# Mutating a minibinder against a recombinase family protein

The target is a recombinase family protein from Alphaproteobacteria.

Target sequence: MTGALVGYARTSSAEQRAGLEAQVAELQTAGATKVFQEHVSSVDAQRPQLRAALDWVRDGDTFIVTKPDRLARSVTDLLRIVEDLKARNVTLRIMSMGVDTSTATGVLILQVLGAVSQWEREIMLERQRAGIAKAKAEGRYRGRAPTARAKTPEVLRLKAEGQTVAQIAQSVGISRASVYRAFVEAGA

Starting binder sequence: MSEKDEKRLKELLTELLKAAKERREYRRKNPFSADPEETKRIDKKMVEKGNALAKETKEILPELYQ

Predicted complex (target, then binder):
């Protein structure tokens, strides 16, 4: 064994400290010799101990968590972390999923998860396009100019990339009100 | 997960990725003049491959759906 096994544990604001201690014990039983831990409230997006753990791990180390939701809030966020660790030659283990990125099986599981997530997003966008085309056909009496609607795919793409409403409005060249309208229409 | 299940997921994943690539390439080449029937055919293929992968993933990896 040439690398360290580094754990990360987290509880939400709704969980007890006993839950955090149980996670740490589970990680230590799995072989973690250093465990970063934090209690993050439901309204706090910052995770300083996760950042510290990700900065600590080095080439050849293994990073281990008990469940995927300890690490990421979305599949997209999880896969970004996976790619970052892989680029640095750090193995990721997720105990609840039986994932170990040093194995072909572990890599496959994450690739499948990413593909299904991306496919679901593409289907949602196709349903939005169909709904927009129907509304446009029903709402057109005199050739209205739906400039904000024409920008909707770009607006949704930028939102998925994490840009704010103000950033999206500036990038696309429409008002913030039009950006909000695009979100409402996408929700139909 | 068995070796058989792994092979099945790999095959379905490959098919979905191929369909997604075909769709991206078609849209890139036809940004303003896409044929509606060809668009429908390409989109239907991607939906079919995605449905197949999602169905098998639920059976083989139920932990992802808890």
């Amino acid at each position: 064994m040439t690398g360290a096994l580094v754990g990360y544990a987290r509880t939400s604001s709704a969980e007890q400290r006993a839950g955090l201690e149980a996670q740490v014990a589970e990680l230590q039983t799995a072989g973690a010799t250093k465990v970063f831990q934090e209690h993050v409230s439901s309204v706090d997006a910052q995770r300083p101990q996760l950042r510290a753990a990700l900065d600590w791990v080095r080439d050849g180390d293994t990073f281990i968590v008990t469940k995927p939701d300890r690490l990421a809030r979305s599949v997209t966020d999880l896969l970004r972390i996976v790619e970052d660790l892989k680029a640095r030659n750090v193995t990721l283990r997720i105990m609840s999923m039986g994932v170990d990125t040093s194995t072909a099986t572990g890599v496959l599981i994450l690739q499948v998860l990413g593909a299904v997530s991306q496919w679901e997003r593409e289907i949602m966008l196709e349903r939005q396009r169909a709904g927009i085309a129907k509304a446009k056909a029903e709402g057109r009496y005199r050739g209205r100019a739906p400039t904000a609607r024409a920008k909707t795919p770009e607006v949704l793409r930028l939102k998925a990339e994490g840009q704010t409403v103000a950033q999206i409005a500036q990038s696309v060249g429409i008002s913030r009100a039009s950006v909000y309208r695009a979100f409402v229409e996408a929700g139909a | 997960m068995s070796e058989k299940d792994e092979k099945r997921l790999k095959e379905l994943l490959t098919e979905l990725l191929k369909a997604a690539k075909e769709r991206r390439e078609y849209r890139r080449k036809n940004p303003f003049s896409a044929d509606p029937e060809e668009t429908k055919r390409i989109d239907k293929k991607m939906v079919e491959k995605g449905n197949a992968l999602a169905k098998e993933t639920k059976e083989i990896l139920p932990e992802l759906y808890q």

All structures and outcomes here are computed predictions, plausible but untested by experiment.

## Step 1: K10Y and L13R

Problem: Is K10Y with L13R an upgrade?

Solution: No, a predicted downgrade. In the binder's first helix, an aromatic ring replaces a positive charge, and a positive charge replaces a hydrophobic leucine. Neither design has a reliable placement on the target, so contacts cannot explain the loss. The starting design remains the template, the best design so far.

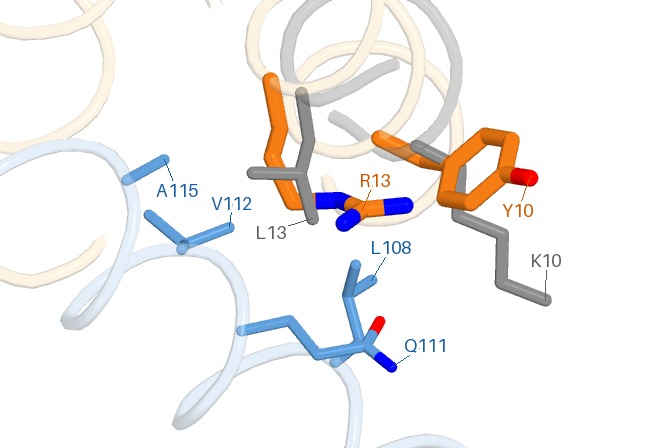
L13R and K10Y, with old side chains in gray, new ones in orange, and target L108, Q111, V112 and A115 in blue. These views use one predicted model apiece and draw its polar contacts as dashes; the discussion ignores those that don't recur across predictions.

## Step 2: L13W

Problem: Does L13W confer improved recognition of the target?

Solution: No, predicted recognition worsens. Tryptophan keeps this first-helix position hydrophobic but is much bulkier. It may fit less well, though neither version docks clearly enough to show that. The template keeps L13.

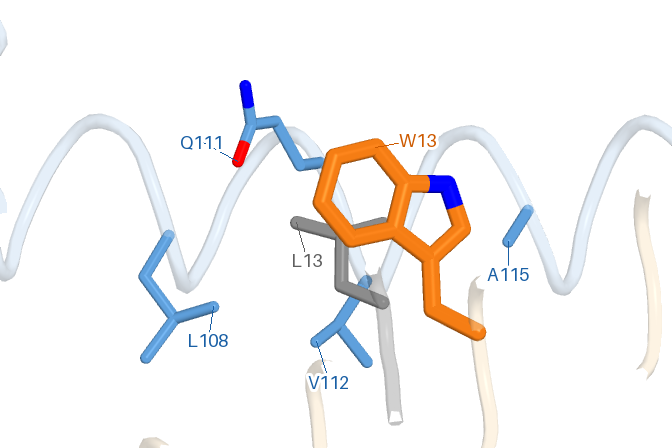
L13W beside target L108, Q111, V112 and A115.

## Step 3: E6S and G50F

Problem: Does the binder bind the target better with E6S and G50F?

Solution: No, it is predicted to bind worse. The first helix loses a negative charge, and the second gains a large ring. The binding mode stays uncertain, so neither mutation can be singled out, and both are dropped.

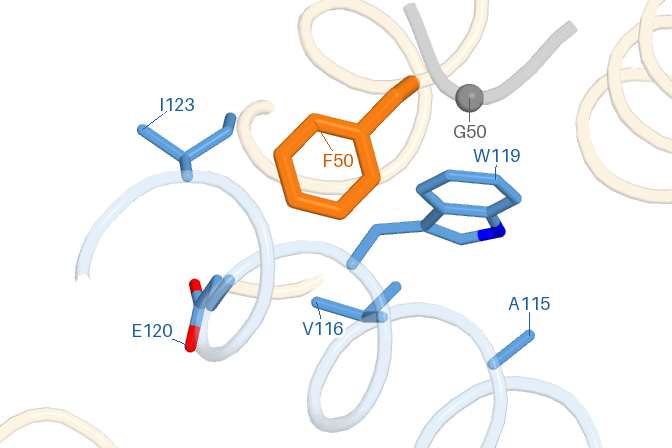
G50F with target A115, V116, W119, E120 and I123.

## Step 4: R23E and L53E

Problem: Do R23E and L53E strengthen binding to the target?

Solution: No, modelled binding gets weaker. R23E reverses a charge in the first helix, while L53E makes a hydrophobic site in the second acidic. There are no dependable contacts before or after to explain the result. The template stands.

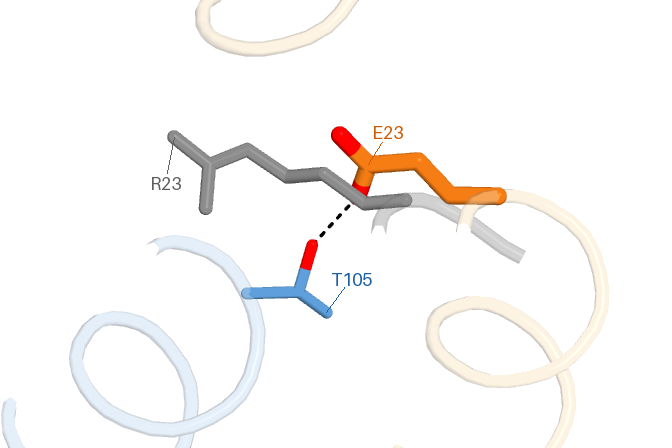
R23E and target T105, with the old binder overlaid on the new pose.

## Step 5: L9E and E63D

Problem: How would you characterise the impact of L9E and E63D on the bound state?

Solution: The bound state is predicted to be destabilised. L9E puts a charge in the first helix, and E63D shortens an acidic loop residue. Glutamate is costlier to bury than leucine, but with neither complex well defined, that explanation is a guess. Neither mutation is kept.

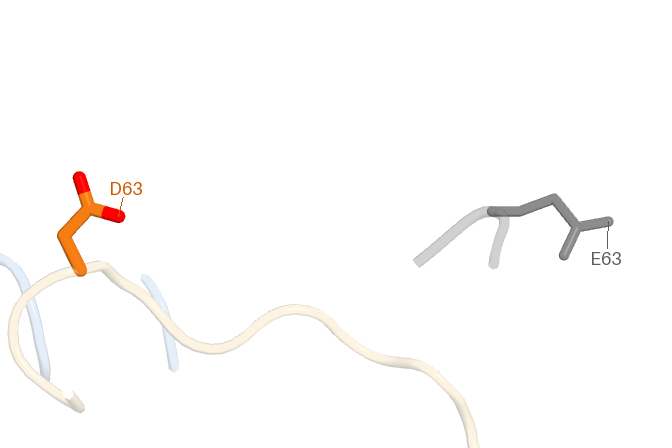
E63D, with the old binder overlaid on the new pose and no target residue near enough to draw.

## Step 6: A54E and L64F

Problem: Should A54E with L64F be avoided?

Solution: No, the pair boosts predicted binding, and the binder now takes a well-defined position. Its E54, in the second helix, lies against target V116 and W119, although close to the like charge of target E120. Its loop residue F64 nestles among target P68, S74, V75, L78 and L113.

That mostly hydrophobic patch plausibly suits an aromatic ring, while glutamate's methylene groups reach farther than alanine can. Either mutation could account for the gain. Both enter the template.

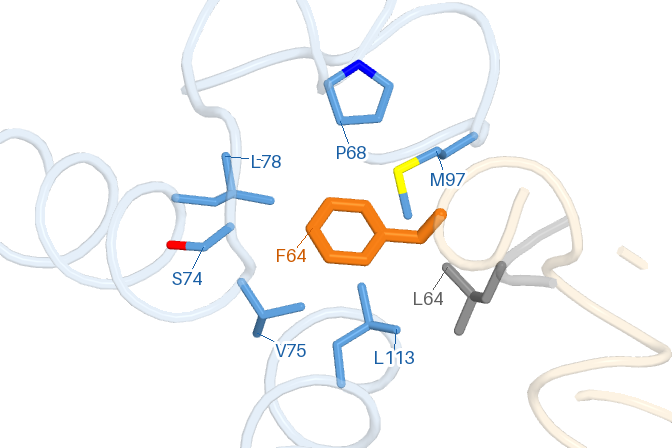
L64F among target P68, S74, V75, L78, M97 and L113.

## Step 7: M1F

Problem: Is M1F an upgrade?

Solution: No, it is a computed downgrade. The binder's terminal M1 rests on target I109, whereas the F1 variant cannot be placed reliably. Flexible methionine may adapt to that surface better than a rigid ring does. M1 stays.

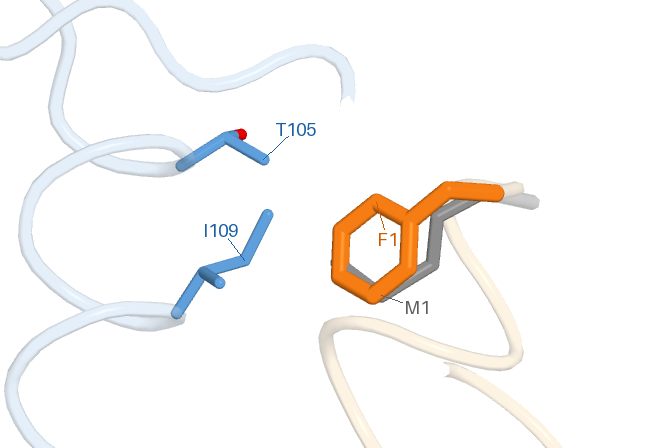
M1F near target T105 and I109, with the variant overlaid on the earlier pose.

## Step 8: G50S

Problem: Does G50S confer improved recognition of the target?

Solution: No, predicted recognition worsens greatly. G50, in the binder's second helix, only grazes target W119, and with serine the defined binding mode is lost. A hydroxyl may be poorly accommodated beside that ring, but so slight a contact does not explain so large a loss. G50 stays.

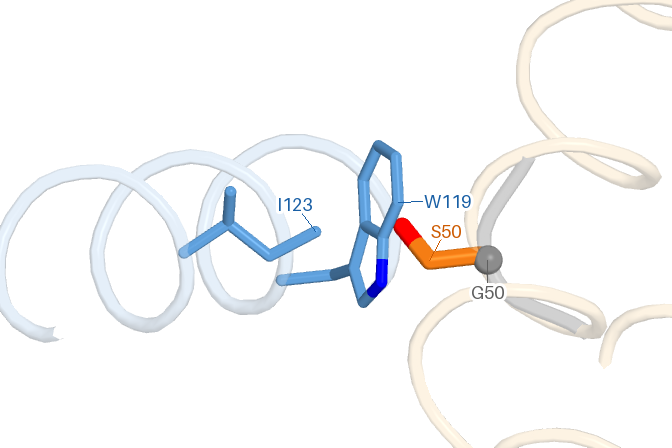
G50S near target W119 and I123, with the variant overlaid on the earlier pose.

## Step 9: E6Y and L13Y

Problem: Does the binder bind the target better with E6Y and L13Y?

Solution: No, binding is expected to be worse. In the template's first helix, E6 hydrogen-bonds to target T105 and touches target L108, while L13 meets target V112. With both tyrosines, the placement becomes uncertain. A lost hydrogen bond or crowding could be responsible, and the template is unchanged.

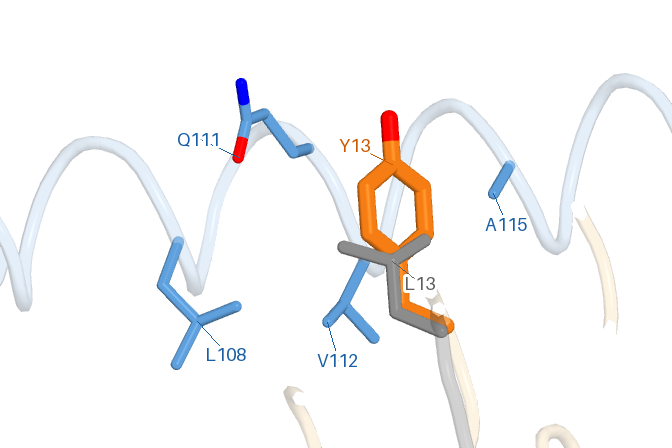
L13Y with target L108, Q111, V112 and A115, the variant overlaid on the earlier pose.

## Step 10: L9F

Problem: Does L9F strengthen binding to the target?

Solution: No, predicted binding weakens. The binder's first-helix L9 just brushes target V112, and with phenylalanine the complex is no longer well defined. A light contact need not mean that there is room for a larger side chain. L9 is retained.

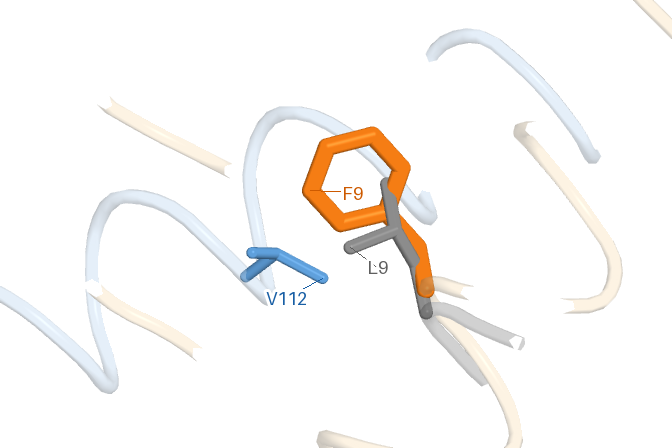
L9F beside target V112.

## Step 11: E6Y and L13V

Problem: How would you characterise the impact of E6Y and L13V on the bound state?

Solution: The modelled bound state is destabilised. The template's E6 contacts target T105 and L108, and its L13 contacts target V112, but the variant has no trustworthy placement. E6Y has now lost alongside both a larger and a smaller residue 13, which casts suspicion on it without isolating it. Both mutations are discarded.

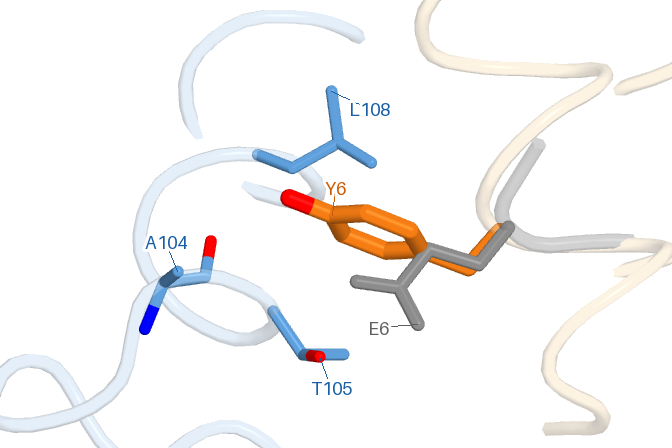
E6Y near target A104, T105 and L108, with the variant overlaid on the earlier pose.

## Step 12: T14P

Problem: Should T14P be avoided?

Solution: No, it boosts predicted binding greatly. Neither threonine nor proline at this first-helix site makes lasting contact with the target, but contacts shift elsewhere. Binder L9 gains target L108, binder L17 gains target A115, and binder L16 moves from target W119 to V116. Binder E6 leaves target L108, and binder R27 loses its salt bridge to target E126.

Proline lacks a backbone amide hydrogen and usually disrupts helices. Here it may bend the helix so that nearby leucines meet the hydrophobic surface better. T14P joins the template.

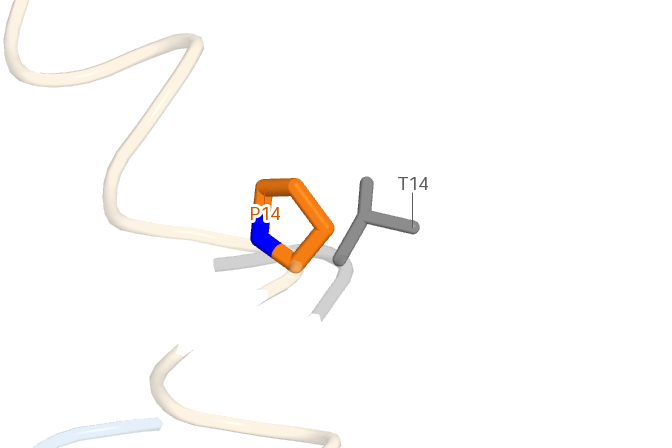
T14P, with no target residue close enough to draw.

## Step 13: T57A

Problem: Is T57A an upgrade?

Solution: Yes, a predicted upgrade. T57, in the binder's second helix, sits against target V116, whereas A57 only skims target V112 and V116. In the following loop, binder L61 gains target V112 and L113, and binder P62 gains target M97. Binder L16 loses target V116, and binder E63 loses its hydrogen bond to target S96 and its contact with M97.

Alanine is smaller and favors helices, so it may let the loop's hydrophobic residues settle closer. T57A is carried forward.

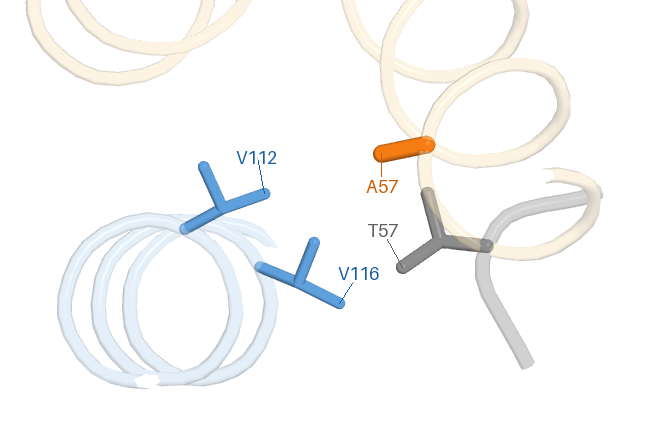
T57A beside target V112 and V116.

## Step 14: R23I

Problem: Does R23I confer improved recognition of the target?

Solution: No; predicted recognition is essentially unaffected. The binder's first-helix R23 forms salt bridges with target E122 and E126 and hydrogen-bonds to the E122 backbone. I23 gives up those bonds but lies against target W119, E122 and E126.

Meanwhile, binder R27 forms a salt bridge with target E122, binder R24 leans on the same glutamate, and binder M1 reaches target T105. These gains may offset the loss. The template keeps R23.

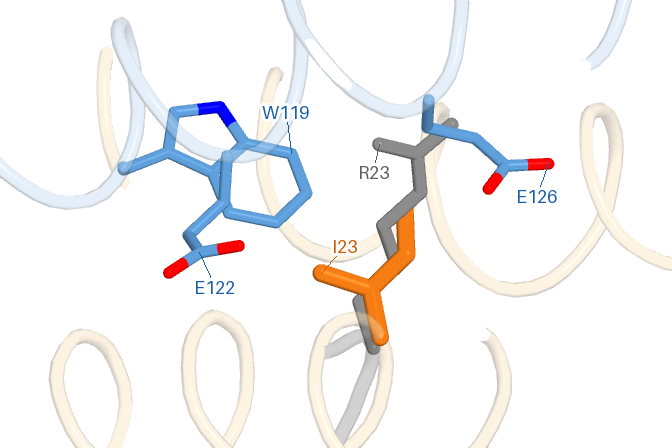
R23I with target W119, E122 and E126, the old binder overlaid on the new pose.

## Step 15: G50M

Problem: Does the binder bind the target better with G50M?

Solution: No, computed binding is about the same. Methionine makes fuller contact with target W119 than glycine does. Binder V47 also gains contact with that tryptophan, and binder E54 hydrogen-bonds to it. However, binder L17 loses target A115, binder A19 loses target W119, and binder R23 loses its hydrogen bond to the target E122 backbone.

The second helix appears to gain what the first gives up. Bulk is thus tolerated at position 50 in this template, but G50 stays.

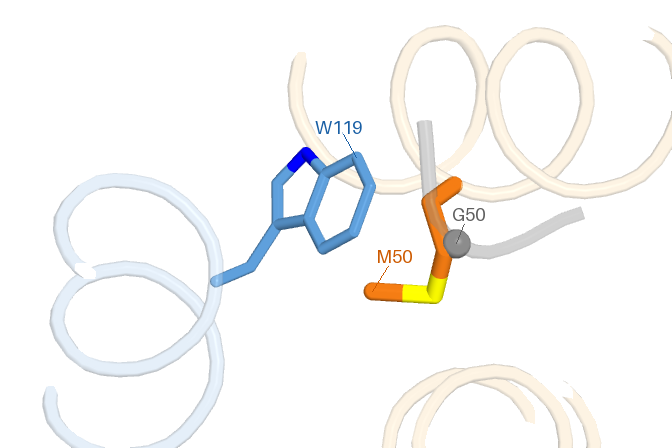
G50M beside target W119.

## Step 16: L13V and N51D

Problem: Do L13V and N51D strengthen binding to the target?

Solution: No, predicted binding gets weaker. Binder V13 still meets target Q111 and V112, and second-helix D51 keeps the hydrogen bond to target W119. Elsewhere, binder E6 shifts its packing from target T105 to L108, and binder L16 gains target V116 and W119. Binder L61 loses target L113, and binder P62 loses target M97.

Valine's shorter reach and lower helix propensity could matter, as could a new negative charge facing an acidic stretch of the target. The effects cannot be separated, and neither mutation is kept.

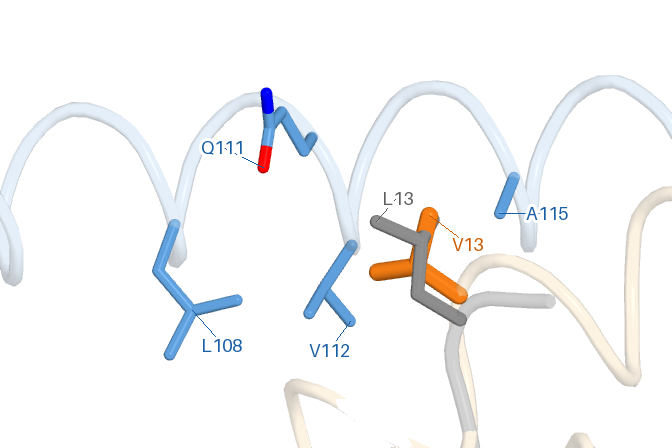
L13V with target L108, Q111, V112 and A115, the old binder overlaid on the new pose.

## What this target wants from a binder

The best design comes from step 13. It carries T14P, A54E, T57A and L64F, has a confidently modelled interface, and is predicted to bind far better than the start.

Final binder sequence: MSEKDEKRLKELLPELLKAAKERREYRRKNPFSADPEETKRIDKKMVEKGNALEKEAKEILPEFYQ

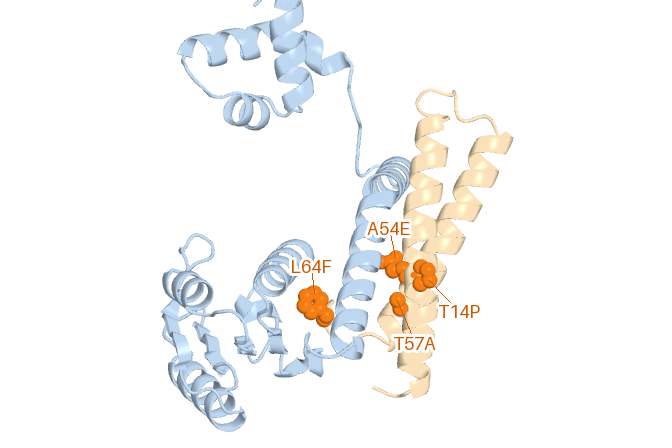
The final complex, with the target pale blue, the binder pale orange, and side chains that differ from the start as orange spheres.

The predictions favor hydrophobic coverage of the target helix from L108 to W119. The binder's first helix supplies leucines at 9, 13, 16 and 17 and alanines at 19 and 20. Its loop residues L61, P62, F64 and Y65 add aliphatic and aromatic surface around target M97, I109 and L113, with F64 extending to target P68, V75 and L78.

Polar partners border this surface. Binder E6 and N51 hydrogen-bond to target T105 and W119, respectively. Binder K58 pairs with target E120, and binder R23 with target E122 and E126, although isoleucine serves about as well at 23.

The predictions also favor proline at 14 and alanine at 57, which seem to help by positioning other residues, and E54 with F64 as a pair. They disfavor phenylalanine at 1 or 9 and especially serine at 50. Leucine is the safest choice at 13, since every variant replacing it fares worse, though only L13W is tested alone.